# Nanobody substitutions at the surface of a Tat pathway signal sequence domain protein

The nanobody covers a surface of its target, a Tat pathway signal sequence domain protein, built mostly from strands, with some helix and loop. Every structure and binding effect here is a prediction from computer-modelled interfaces, not a measurement.

Target sequence: MKKIIFVFLILASAYSFAAQKTLRTVEKCRVTSRGMTKDGKRFANCVSLQSGKTFNFTGLVDQTYYKFSKGTVFKVYFYGNGNRNLTLETFDYIGN

Starting nanobody, the first lead: EVQLVESGGGVVQPGGSLRLSCAASGFSISNYKMYWYRQAAGIERELIASISVSGSTAYVDSVKGRFTISRDNSENTMYLQMNSLRAEDTGLYYCASTLDYGYRSSGPLPYYWGQGTLVTVSS

This is the structural model for those sequences.
């Protein structure tokens, strides 16, 4: 009985923390490459025209993947840690 | 016909609060990711918050901790609670959805947009 009550409280706290993420942005990110991972997921890389850092987005849906042709510049909104294996939330077309 | 209708905008003093609503018709929001965007005069529209089908939320830094996106699937309505409002929050606020092809789309581009509700934060 007491162990079950303790586990319930821990799970409720974990659910609260898992519900919120910080959207990160790169104002102008030029696509440098795209491809497929070993497990069949589509990815794209782009370089920030401000910082020069490369950002890797994985798990792209086909509609997004085909828009991310090499040389195209997007504003990208995403979440995740660091610069690799990021999840793309959405994007705006900037130019070529 | 798919429609998104924003409401709850108005004039408020700095530090004040507003709650925006986005009433959806023609589809169930329960199956789709939903978004709030804002557009200030002379600036391109920007994403400020999103909420997934499972209820996971994401915010840009400029609103995180002040704004709360939520959804009520039984009312087919999304909300944006805006607290501690600042002059730079002034703008036209749009809700948006990824629905666009007659089936549940997981694409990152919103396809349907409301007409917007105006928020003015002025002293």
């Amino acid at each position: 009985m007491k162990k079950i009550i303790f586990v319930f409280l821990i799970l409720a706290s974990a659910y609260s923390f898992a519900a919120q993420k910080t959207l990160r942005t790169v104002e102008k990110c030029r696509v440098t490459s795209r491809g497929m991972t070993k497990d069949g997921k589509r990815f794209a890389n782009c370089v920030s025209l401000q910082s020069g850092k490369t950002f890797n987005f994985t798990g792209l849906v086909d509609q997004t993947y085909y828009k991310f042709s090499k040389g195209t510049v997007f504003k990208v909104y995403f979440y995740g840690n660091g610069n690799r294996n990021l999840t793309l939330e959405t994007f705006d077309y900037i130019g070529n | 016909e798919v429609q998104l209708v924003e409401s709850g905008g108005g004039v408020v003093q700095p530090g004040g609060s507003l709650r925006l609503s986005c009433a959806a018709s023609g589809f169930s929001i329960s199956n789709y990711k939903m978004y709030w965007y804002r557009q200030a005069a002379g600036i391109e529209r920007e994403l400020i918050a999103s909420i997934s089908v499972s209820g996971s939320t994401a915010y840009v830094d400029s609103v995180k901790g002040r704004f709360t996106i939520s959804r009520d699937n039984s009312e087919n309505t999304m909300y944006l609670q805006m607290n501690s409002l600042r002059a730079e929050d002034t703008g036209l606020y749009y809700c948006a959805s990824t629905l666009d092809y007659g089936y549940r789309s997981s694409g990152p581009l919103p396809y349907y947009w409301g007409q917007g509700t105006l928020v003015t934060v002025s002293s």

Numbering runs sequentially along each chain, not by an antibody scheme. Residues belong to the nanobody unless marked as the target's.

## Design 1

Problem: Could T57A weaken the interaction with the target?

Solution: Yes, it is predicted to. In CDR2, alanine keeps the backbone pairing with target K21 but loses the hydrogen bonds to target A19, and S50 releases target E89. Threonine's branched side chain may better support the extended backbone.

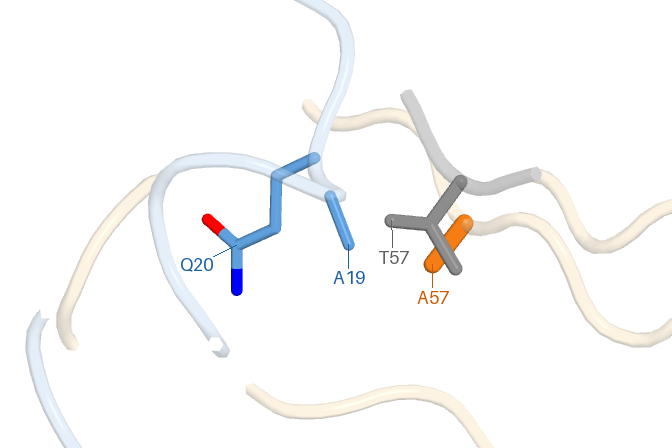
T57A beside target A19 and Q20, with the old side chain gray, the new one orange and target residues blue. Dashes in these pictures mark polar contacts in a single prediction; the text counts only contacts that most of the models share.

## Design 2

Problem: What's the binding outcome of S56Y+Y101D?

Solution: No meaningful shift is predicted. Y56 in CDR2 rests against target A19, which serine only grazes, while D101 in CDR3 loses tyrosine's hydrogen bond to target Q63. The effects may cancel.

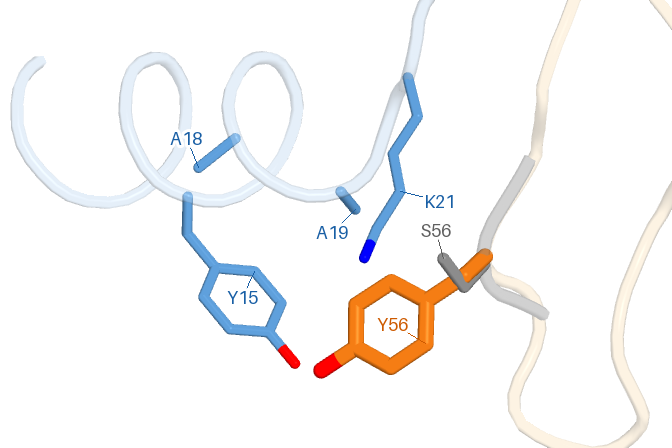
S56Y near target Y15, A18, A19 and K21.

## Design 3

Problem: Is K33Y+Y59N a stronger or weaker binder than the current lead?

Solution: Weaker, as modelled. Neutral Y33 in CDR1 cannot replace lysine's salt bridge to target E89. N59 in CDR2 retains backbone bonds to target K21 and L23 but loses the packing against target Q20. Either loss could matter.

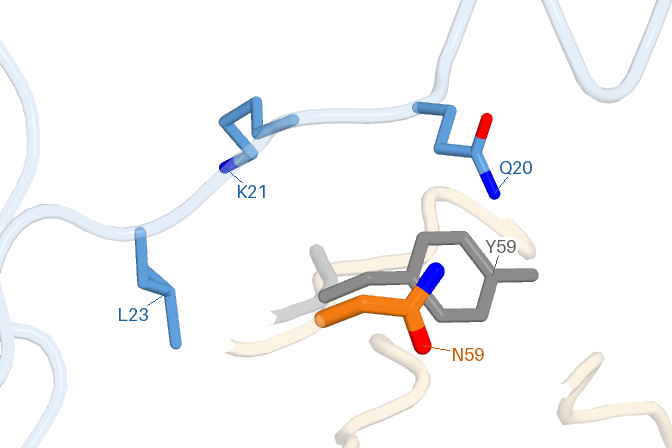
Y59N with target Q20, K21 and L23.

## Design 4

Problem: Does S105Y strengthen the nanobody's hold on the target?

Solution: Yes, predicted binding strengthens, and this becomes the current lead. The CDR3 serine only brushes target Q63 and tyrosine finds no steady partner, so the contacts leave the gain unexplained.

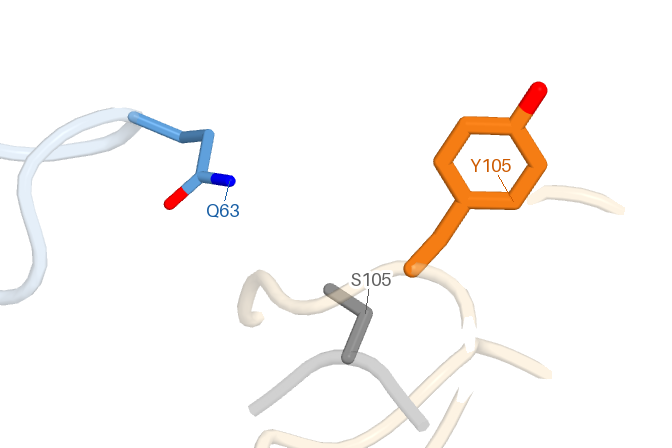
S105Y near target Q63.

## Design 5

Problem: Could Y35H+T57W weaken the interaction?

Solution: Yes, a large loss is expected. In the lead, Y35 of CDR1 lies against target E89 and T57 pairs with target K21. The variant cannot be placed reliably on the target, so the cause stays uncertain.

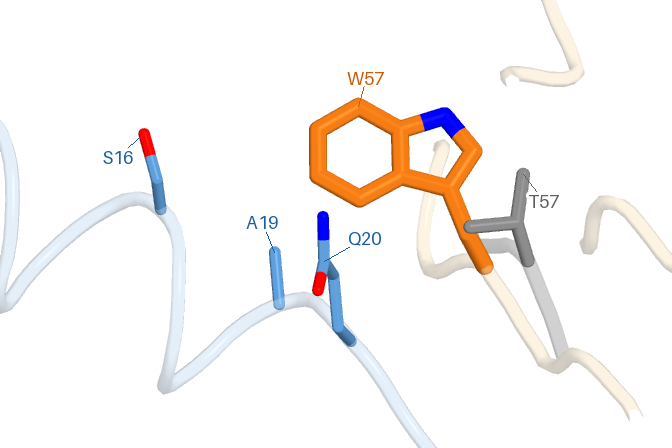
T57W beside target S16, A19 and Q20.

## Design 6

Problem: What does S50D+Y59Q do to binding?

Solution: A large reduction is predicted, with no trustworthy bound arrangement. In the lead, S50 of CDR2 hydrogen-bonds to target E89 and Y59 covers target Q20. Aspartate might repel that glutamate, though its effect is not isolated.

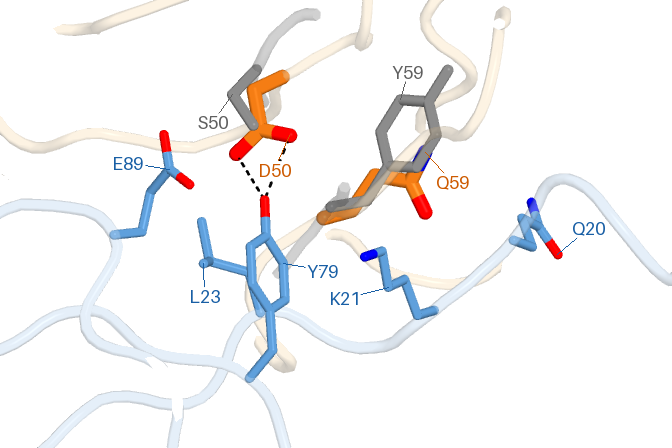
S50D+Y59Q with target Q20, K21, L23, Y79 and E89.

## Design 7

Problem: Does Y101D+P110G bind more strongly or weakly than the current lead?

Solution: Far more weakly, by prediction. Both original CDR3 residues barely reach the target, yet the nanobody shifts: P108 loses its bond to target T90, and L109 leaves target K67 and F91. Since design 2 tolerates Y101D, losing proline's rigidity is a plausible cause.

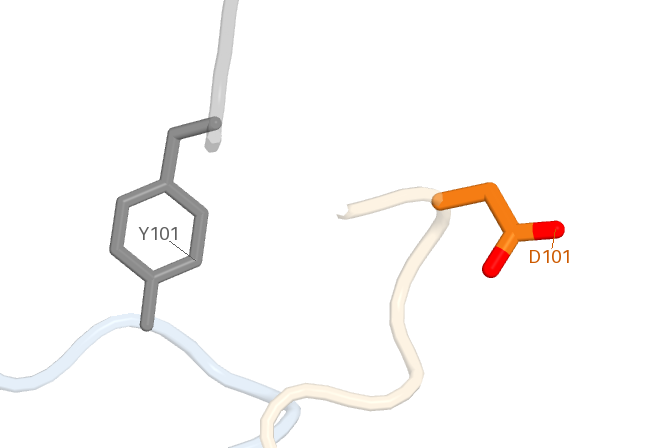
Y101D, with the old binder laid onto the new pose.

## Design 8

Problem: Does N31G tighten the nanobody's hold?

Solution: No, computed binding gets weaker. Neither residue at this CDR1 position steadily touches the target, so contacts offer no explanation.

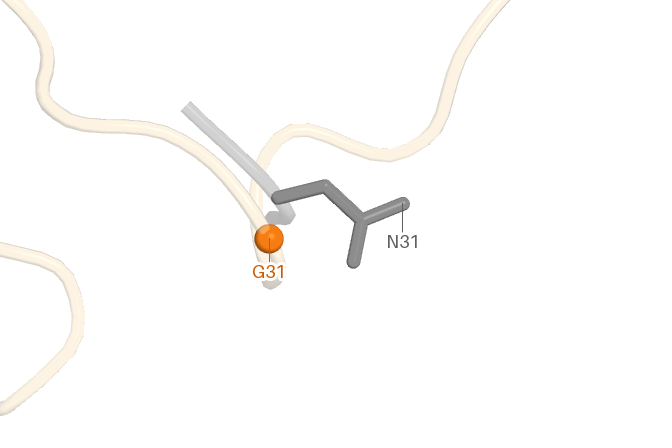
A close-up of N31G.

## Design 9

Problem: Could S56W+T57A weaken the interaction?

Solution: Yes, weakening is predicted. W56 merely grazes target A19, and A57 keeps the backbone bond to target K21. These contacts explain little, but the result agrees with T57A alone.

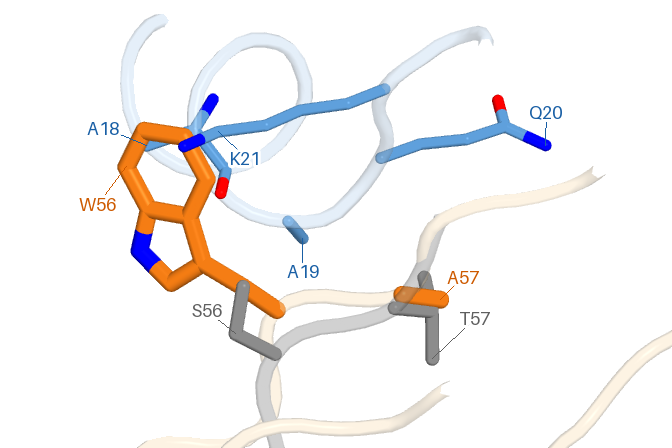
S56W+T57A near target A18, A19, Q20 and K21.

## Design 10

Problem: What's the binding outcome of K33R+Y101M?

Solution: A large predicted reduction. R33 preserves the salt bridge to target E89 but not lysine's packing against it, and M101 loses a faint contact with target Q63. Such modest changes hardly explain the size of the drop.

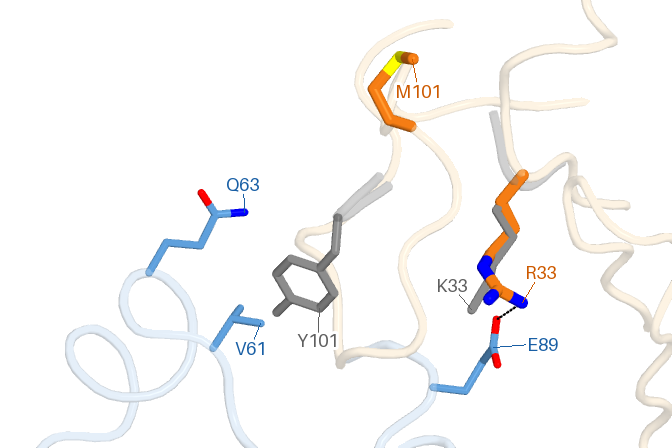
K33R+Y101M with target V61, Q63 and E89.

## Design 11

Problem: Is K33R+P108S stronger or weaker than the current lead?

Solution: Neither; it is modelled as about on par, so the lead stays. Here R33 keeps both salt bridge and packing with target E89, showing that arginine can fit. S108 in CDR3 sheds proline's packing against target T90 and F91, perhaps offset by new S106 contacts with target T58, G59 and V61.

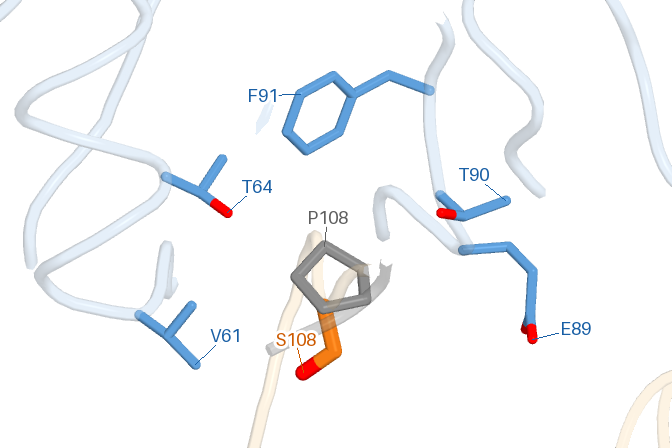
P108S among target V61, T64, E89, T90 and F91.

## Design 12

Problem: Does S56N+P108H strengthen the hold on the target?

Solution: Yes, binding is predicted to strengthen, and both substitutions carry forward. N56 has no steady contact. H108 keeps the backbone bond to target T90 and trades packing on target T90 and F91 for V61, while S106 gains hydrogen bonds to the backbone of target T58, G59 and V61. Better CDR3 seating may be responsible, though neither substitution is tested alone.

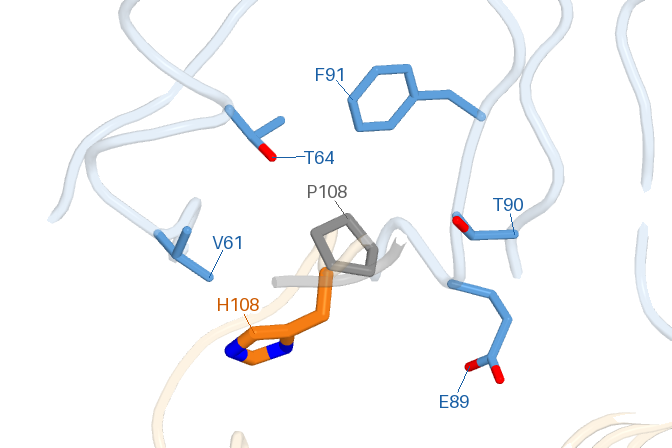
P108H among target V61, T64, E89, T90 and F91.

## Design 13

Problem: Could L109P weaken the interaction?

Solution: Yes, it is expected to. This CDR3 leucine spans target K67 and F91, whereas proline reaches only F91. S106 also loses its hydrogen bonds to the target backbone, suggesting that proline reshapes the loop.

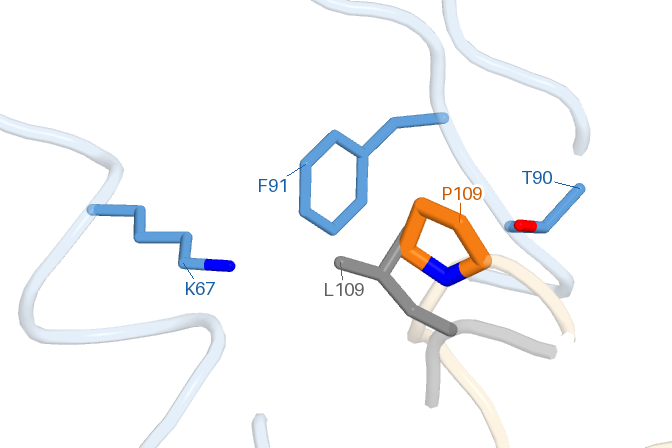
L109P beside target K67, T90 and F91.

## Design 14

Problem: What does N56S+T98A do to binding?

Solution: An improvement is predicted, making this the current lead. The restored S56 hydrogen-bonds to target K21. Position 98 in CDR3 has no steady contact either way, but Y35, Y101 and S106 gain packing on target T90, V61 and T87, respectively. Alanine may adjust the loop indirectly, although the credit cannot be divided.

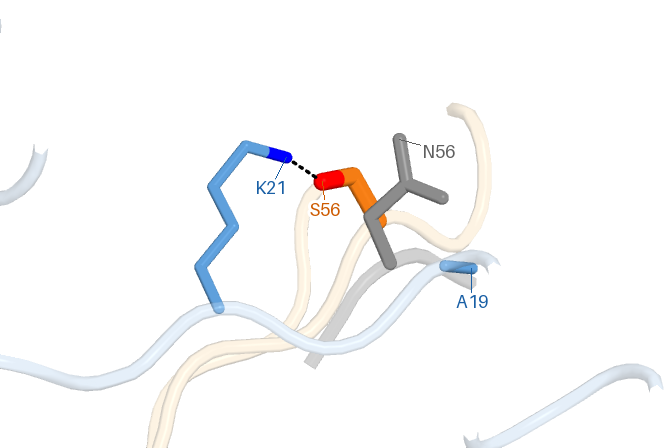
N56S near target A19 and K21.

## Design 15

Problem: Is S50H+Y59W a stronger or weaker binder than the current lead?

Solution: Far weaker, as computed. H50 adds contacts with target L23, Y79 and E89, but W59 loses the packing against target Q20, and S56 releases target K21. The larger rings may disturb the fit of CDR2.

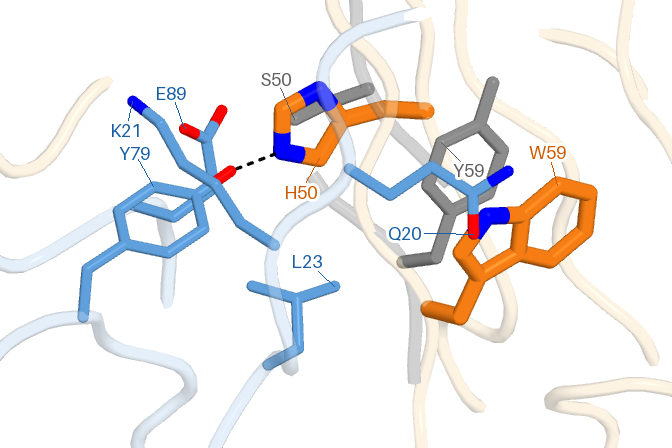
S50H+Y59W with target Q20, K21, L23, Y79 and E89.

## Design 16

Problem: Does G107A strengthen the nanobody's grip?

Solution: No, predicted binding gets much weaker. In CDR3, alanine keeps glycine's backbone bonds to target T64 and L88 and adds packing against both. Its methyl may crowd the site or disfavor a backbone shape that glycine adopts easily.

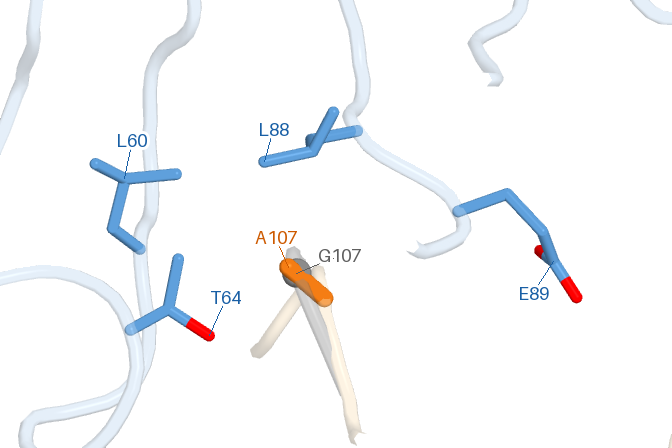
G107A among target L60, T64, L88 and E89.

## Design 17

Problem: Could Y59H+Y101H weaken the interaction?

Solution: Yes, the modelled interaction weakens. H59 keeps its backbone bonds but comes off target Q20, and H101 loses tyrosine's packing on target V61 and hydrogen bond to target Q63. Histidine's smaller, more polar ring may serve either site less well.

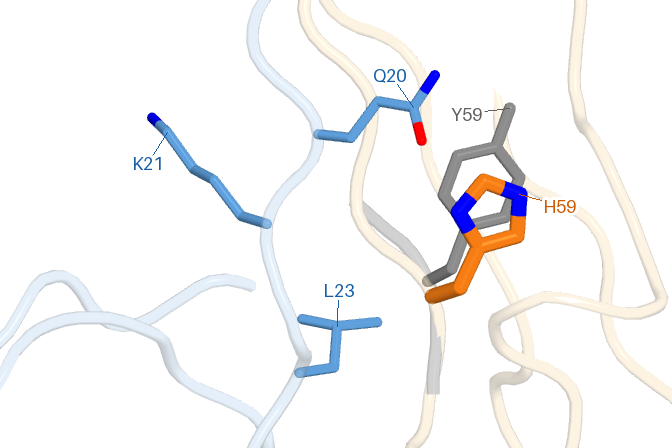
Y59H beside target Q20, K21 and L23.

## What the target wants from a binder

The best overall is design 14, predicted to bind far better than the start. It carries T98A+S105Y+P108H, with position 56 back to serine.

Final sequence: EVQLVESGGGVVQPGGSLRLSCAASGFSISNYKMYWYRQAAGIERELIASISVSGSTAYVDSVKGRFTISRDNSENTMYLQMNSLRAEDTGLYYCASALDYGYRYSGHLPYYWGQGTLVTVSS

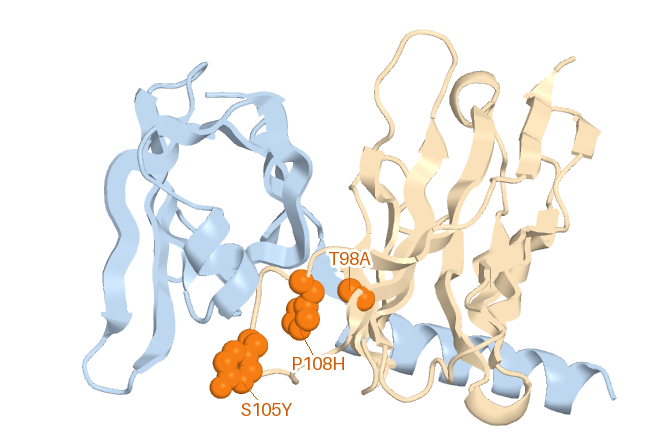
The final complex, with the target pale blue, the binder pale orange and side chains that differ from the start as orange spheres.

The predictions favor a CDR2 backbone paired with target K21 and L23, with threonine at 57 and tyrosine at 59 covering target Q20. Every design replacing Y59 fares worse, though always with a second substitution. Hydrophobic framework residues L47 and V60 cover target L23, while target E89 appears best met by a positive charge at 33 and a small hydroxyl side chain at 50.

In CDR3, they favor tyrosine at 105, glycine at 107 and leucine at 109 against target K67 and F91. The best design also gathers Y101, Y105 and H108 around target V61, with S106 bonded to the target backbone.

They disfavor alanine at 57 or 107, glycine at 31 and proline at 109. Paired substitutions also caution against acidic or bulky residues at 50 and glycine at 110. Added contacts alone do not ensure stronger predicted binding.